# Reading the interface between a minibinder and a RidA family protein

We begin with a 73-residue minibinder that lays its third and fourth helices against a RidA family protein from Gammaproteobacteria. All the structures and binding effects we will discuss are predicted by a model, and none is an experimental finding.

The target: MTAAAQDQVFWFDHTRPLFEPLGCVDARRRGRWVFVSAQAGIDVQLVALDGLAMQADRAFSQLKAAYAAVGGDSSAVCQLTVYVNTGLLEAPLTEASDVIFGSWKSNFPGSPATGALVGAQMFGIPRLLLEIQCIGRALGG

The starting design: SDEEEFKRLAAENPEFMEKIAKVPDDFARELFELLVILFKALKKKNGGDAKKAAKQTLKLGIEMLESYLKSQQ

Here is the predicted structure of the unmutated complex.
């Protein structure tokens, strides 16, 4: 196969009705690089799960699944960015960050990556507390 | 505006209006903003056909409202 065969896009079935009309994909591979759009803690009906812990676990799980769909094992992630809706948090930031970093470590154990945790006003699906995006390498060849 | 056009078309949908009245105001506002964005994109994709775009948009909105309302039971 050619180098062009490593230019892949991916949508989850549940997000495609929203993302595709907007010109977005859940994940894209360009050569050896994988890009994953920010993933949210939503159910298959695009409704935010109840609470930060459930949203974080779901968002990381979807991030890993989207990465795998175009690029293989998420252990090759180079950079993670977590956006947090600090205006909607019901707990102190220190408690929220413990939940987020706990989920981060659980999903990406022992794999050093650059990253950021950023307070933001998030748009789109109601009641979103966080979104997580990443950039990384495709395992391949 | 596309927002005013969507508001008018949404108001003509009894199922949507019934369900959106049952959610908190801030939820309804956030959802409506999302649906306006989707409506604009779908209207462009559908060659300017606002009625088709609104139907597709409201179908998604109703599904999201139904799931949320069931989660409250």

Let us walk along helix 3 of the binder. F27 rests against the target's loop residues P126 and R127, while E30 touches P126 and hydrogen-bonds to the backbone of R127. In the middle, L34 meets the target's L18, G124 and I125, and I37 meets its F123. Further on, L38, A41 and L42 gather around P21, in a helical stretch of the target.

Helix 4 faces the target's loops. The binder's L60 and M64 both lean on target L46, with M64 also reaching I125. Its S67 lies against target Q45, and its Y68 against target V47.

In each round, a script makes one mutation in the best design so far, which we call the template, and the variant is ranked against it. Our first template is the starting design.

## Round 1: A41V

A41V is disfavored by the calculation. In the template, this helix 3 alanine sits directly against the target's P21; with valine, the model cannot place the binder with confidence. Valine branches close to the backbone and suits helices less well, so crowding or helix strain may be responsible. We keep alanine.

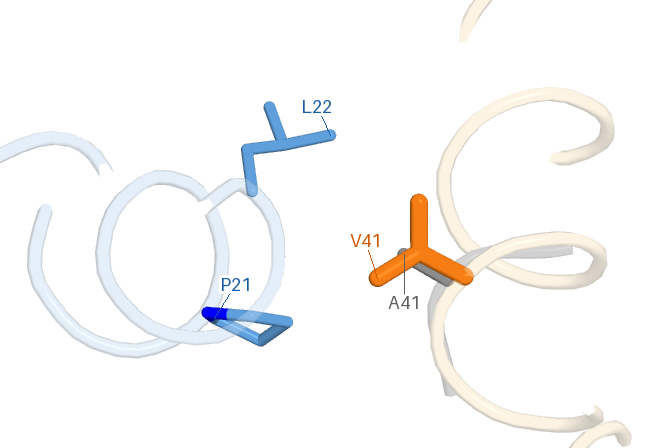
A41V near target P21 and L22, with the old side chain in gray, the new one in orange and target residues in blue. The close-ups each come from a single predicted structure, whose polar contacts are dashed; the text counts only contacts that most of the models share.

## Round 2: S67L

On helix 4, S67L is predicted to destabilize the complex. The small serine lies against Q45 in a target loop, whereas the leucine variant has no reliable docked arrangement. One plausible reading is that the helix passes too close to this loop to accommodate a larger side chain. The template is unchanged.

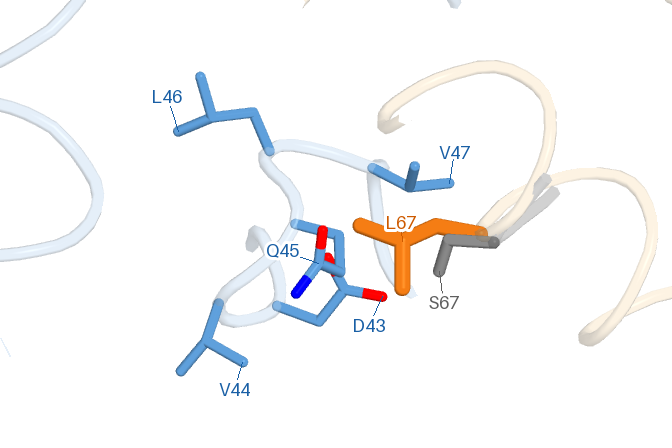
S67L laid onto the earlier design's pose, with target D43, V44, Q45, L46 and V47.

## Round 3: L42D

For L42D, the predicted effect is negative. This helix 3 leucine helps cover the target's P21, and with aspartate the binding geometry becomes uncertain. A proline ring offers a nonpolar surface and no hydrogen-bond donor, so a carboxylate probably gets little in return for giving up its water. Leucine stays.

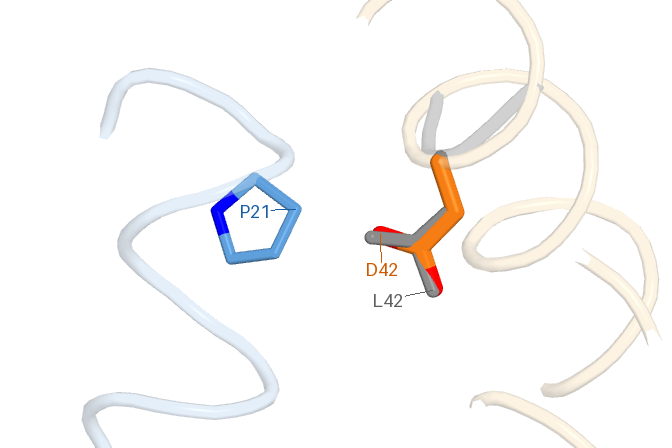
L42D beside target P21, with the variant superimposed on the earlier design's pose.

## Round 4: M64N

The calculation disfavors M64N. From helix 4, methionine spans L46 and I125, hydrophobic residues on separate target loops. The asparagine variant gives us no trustworthy interface to inspect, but its side chain is likely too short and too polar to bridge them. We keep methionine.

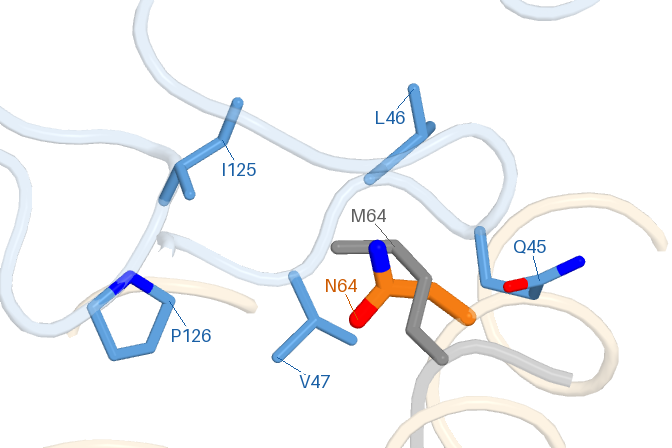
M64N among target Q45, L46, V47, I125 and P126.

## Round 5: E63K

E63K is predicted to stabilize the complex. The glutamate, on helix 4, has no lasting contact with the target, and the lysine only grazes target Q45. More happens elsewhere: the binder's S67 gains a hydrogen bond to Q45 and its K45 settles against target P21, although its Y68 loses contact with target V47.

Lysine's own light touch hardly explains the result. The charge reversal may act indirectly, by changing how the helices sit. E63K enters the template.

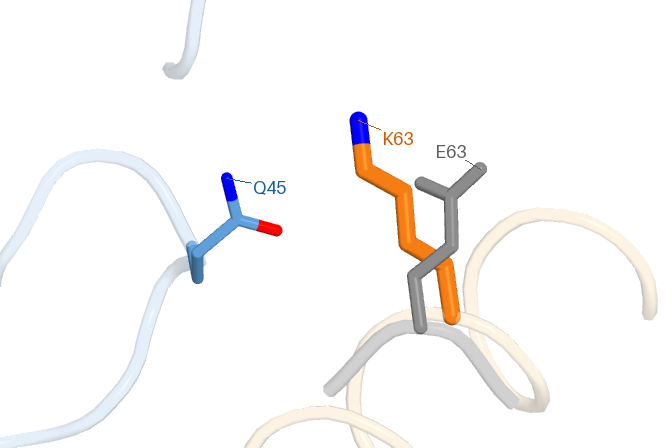
E63K next to target Q45.

## Round 6: S71L

Near the end of helix 4, S71L has a negative predicted effect. Serine only brushes the target's V47, and leucine makes similarly faint contact with D43 and V47. Meanwhile, the hydrogen bond from binder S67 to target Q45 disappears. The variant seems to add hydrophobic surface with nowhere to bury it, while giving up a polar interaction. Serine remains.

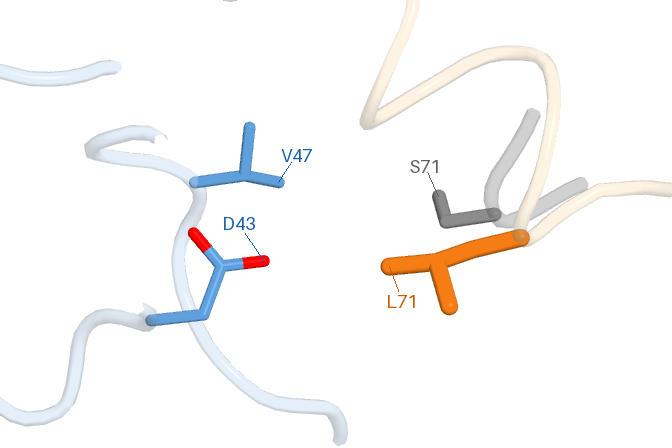
S71L with target D43 and V47.

## Round 7: L34I

L34I is strongly disfavored by the calculation. Leucine, in the middle of helix 3, nestles among the target's L18, G124 and I125. With isoleucine, no convincing binding mode emerges.

Notice that these side chains are isomers, both hydrophobic. Isoleucine branches one carbon nearer the backbone, which suggests that this site is sensitive to shape, especially to bulk close to the helix. We keep leucine.

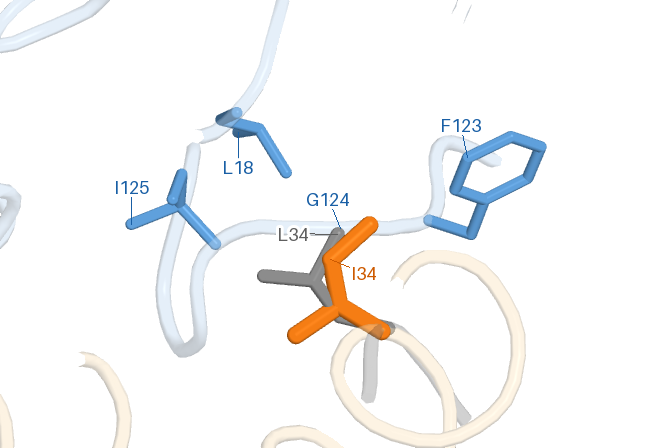
L34I surrounded by target L18, F123, G124 and I125.

## Round 8: S67G

With S67G, the predicted effect is positive. Serine's hydrogen bond to target Q45 is gone, and glycine only skims Q45 and V47. Its neighbors on helix 4, however, gain contacts. L60 now presses on target L46, while K63 hydrogen-bonds to the backbone of target V44 and, through its own backbone, to Q45.

Glycine usually costs a helix some stability. Here, removing the side chain may let the helix approach the loop closely enough to repay that cost, which would also fit the result with leucine. The template now carries E63K and S67G.

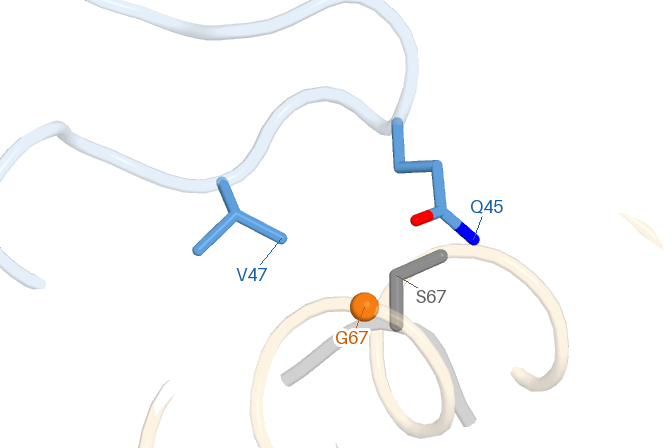
S67G opposite target Q45 and V47.

## Round 9: I37F

The calculation is essentially indifferent to I37F. Isoleucine on helix 3 contacts the target's F123; phenylalanine preserves that contact and also reaches target L22. There appears to be room for a ring, but touching more of the target brings no clear predicted benefit. The template retains isoleucine.

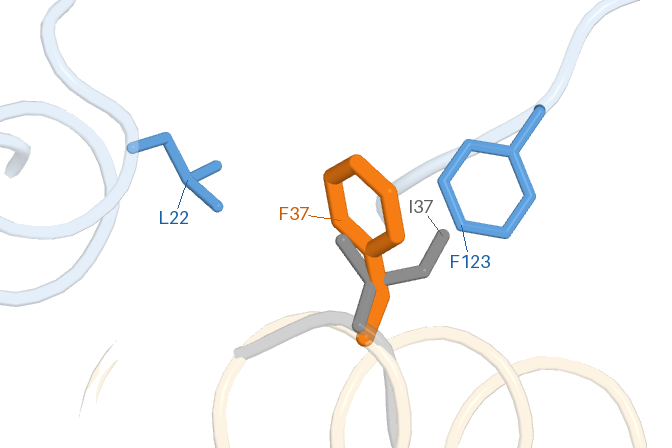
I37F alongside target L22 and F123.

## Round 10: F27Y

F27Y is favored by the calculation. At this helix 3 position, either ring lies against the target's P126 and R127. Elsewhere, binder M64 loses its contact with target I125.

These contacts do not explain the gain. Perhaps tyrosine's hydroxyl suits the polar surroundings of an arginine while its ring still covers the proline. F27Y joins E63K and S67G in the template.

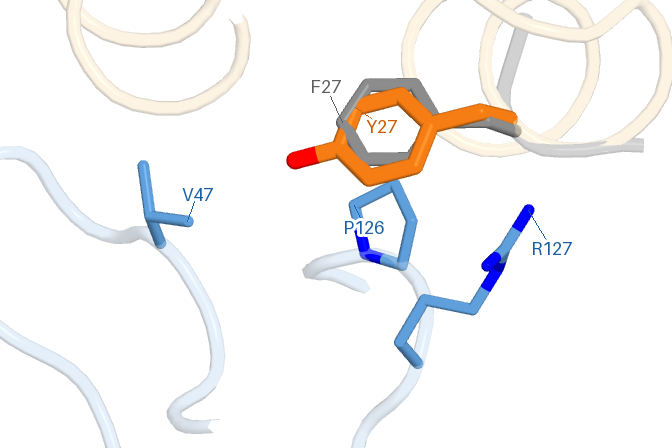
F27Y with target V47, P126 and R127.

## Round 11: E30D

For E30D, the predicted effect is about neutral. In the current template, this helix 3 glutamate rests on the target's P126, and aspartate does the same. The mutation keeps the negative charge and removes one methylene, so exact reach seems to matter little here. We continue with glutamate.

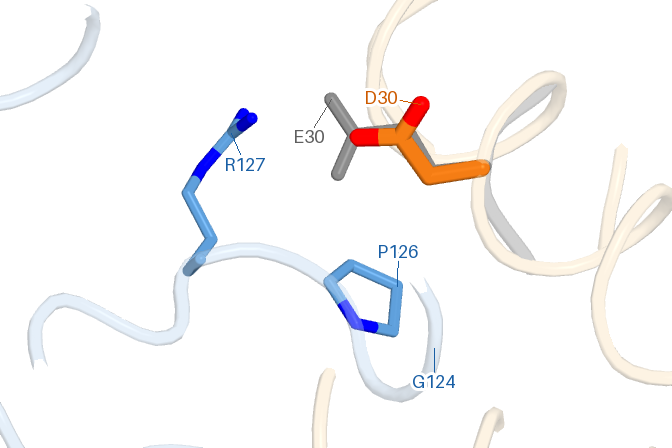
E30D near target G124, P126 and R127.

## Round 12: L38E

L38E is predicted to destabilize the complex severely. The template's leucine, on helix 3, covers the target's L18 and P21, and once it becomes glutamate the model no longer settles on a dependable placement. The likely problem is that a charged group replaces a well-fitted hydrocarbon against a nonpolar patch. Leucine stays.

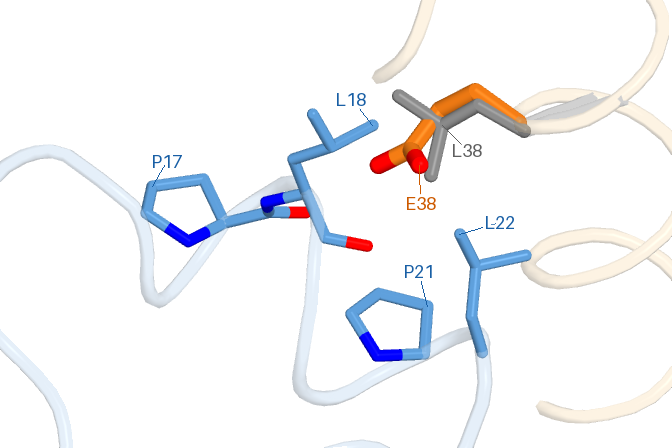
L38E overlaid on the earlier design's pose, with target P17, L18, P21 and L22.

## Round 13: L34M

L34M leaves the predicted stability of the complex about where it is. Methionine meets the same target residues as leucine: L18, G124 and I125. Compare this with isoleucine at the same spot. Methionine is flexible and, like leucine, unbranched next to the backbone, which may let it fit where isoleucine does not. With no clear gain, the template keeps leucine.

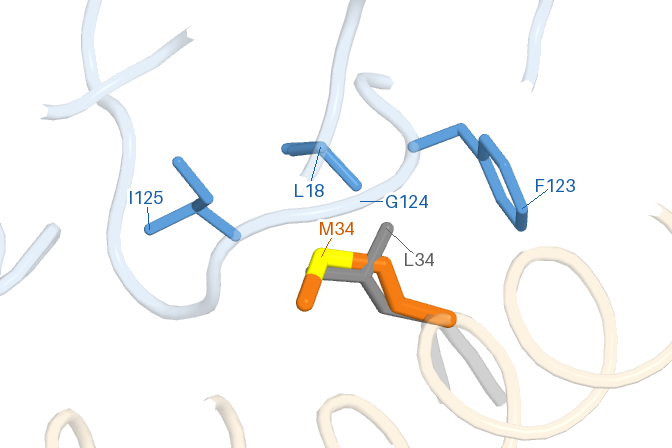
L34M among target L18, F123, G124 and I125.

## Round 14: G67D

The predicted effect of G67D is strongly negative. Where glycine lightly touches the target's Q45 and V47, aspartate sits firmly against Q45. The binder's K63 loses its backbone hydrogen bond to that residue, its L60 leaves target L46, and its L38 leaves target L18. Binder E30 regains a hydrogen bond to the backbone of target R127.

Leucine and aspartate differ greatly in chemistry, yet both are disfavored here, while glycine is favored over serine. Size is the simplest inference: a side chain seems to hold the helix away from the loop. We keep glycine.

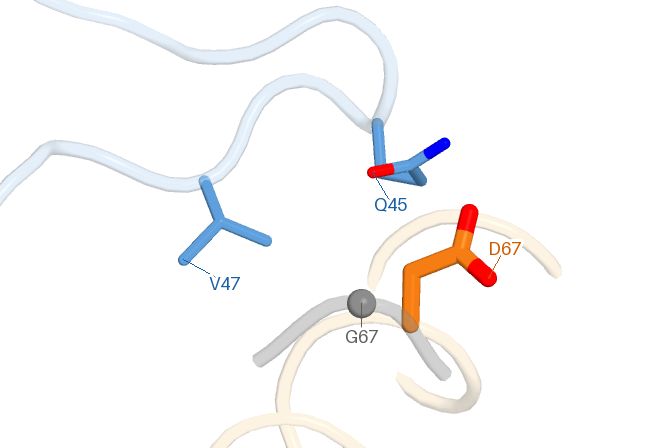
G67D facing target Q45 and V47.

## Round 15: L38Y

The calculation heavily disfavors L38Y. Tyrosine retains leucine's contacts with target L18 and P21, adds L22, and hydrogen-bonds to the backbone of L18. Binder E30 also gains a hydrogen bond to the target's R127 backbone, and binder M64 recovers target I125.

But consider the losses: on the binder, L34 separates from target L18, A41 from P21, and L60 from L46. The large ring appears to make its own contacts by displacing other parts of the interface. Together with the glutamate result, this suggests a need for a nonpolar side chain of moderate size. Leucine remains.

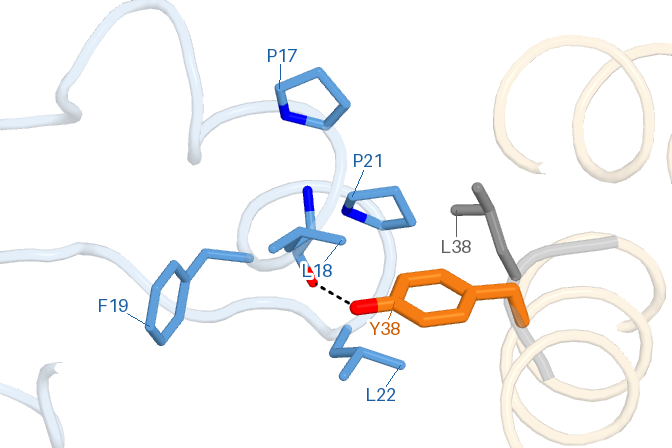
L38Y with target P17, L18, F19, P21 and L22.

## Round 16: L60R

L60R is predicted to destabilize the complex greatly. In the template, this helix 4 leucine links the target's helical P17 and L18 with its loop residue L46. Arginine holds on to P17 alone. The binder's L34 also loses target L18, and its K63 gives up both its packing and its backbone hydrogen bond with target Q45. A long, charged side chain probably cannot settle into this hydrophobic junction, and disturbs both helices. We keep leucine.

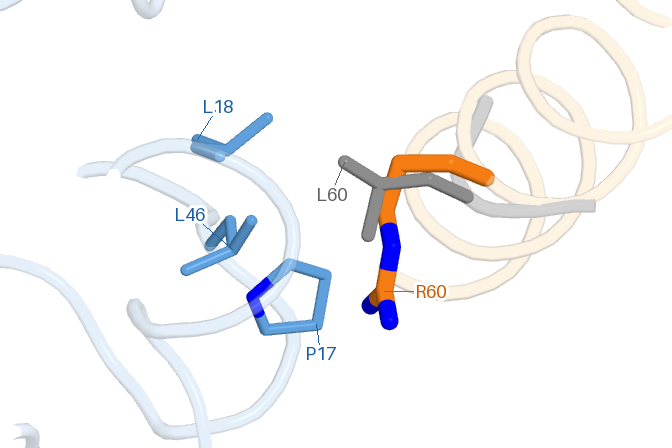
L60R beside target P17, L18 and L46.

## The design with F27Y, E63K and S67G

The best design in this series carries F27Y, E63K and S67G. The calculation favors it over the starting design by a wide margin, and its interface is predicted with confidence.

Its sequence: SDEEEFKRLAAENPEFMEKIAKVPDDYARELFELLVILFKALKKKNGGDAKKAAKQTLKLGIKMLEGYLKSQQ

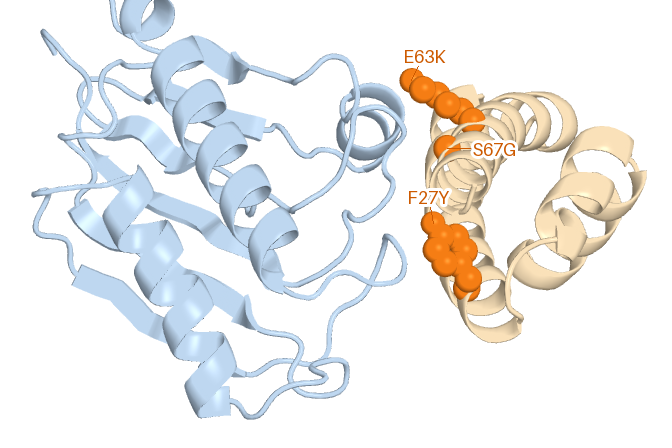
The whole final complex, with the target in pale blue, the binder in pale orange and the side chains that differ from the start as orange spheres.

## What this target wants from a binder

The predictions favor a closely fitted hydrophobic center, carried by the binder's L34, L38 and L60, which converge on the target's L18. Position 34 accepts leucine or methionine, while leucine is the best of the residues tried at 38 and 60. Around them, the calculation prefers a small A41 and a nonpolar L42 against target P21, and a long, nonpolar M64 against target L46.

Toward the edges, the favored chemistry is more polar. Binder Y27 lies on the target's P126 and R127, beside a modelled salt bridge from binder D26 to R127. Opposite target Q45, the predictions favor lysine at 63 and glycine at 67, with Y68 resting on target V47. There is some freedom at binder position 30, where either acidic residue serves, and at 37, which takes isoleucine or phenylalanine.

What the predictions discourage on the binder is charge at 38, 42 or 60, a short polar residue at 64, branching near the backbone at 34 or 41, and extra bulk at 38, 67 or 71. They favor side chains that let both helices stay seated, even over ones that make more contacts of their own.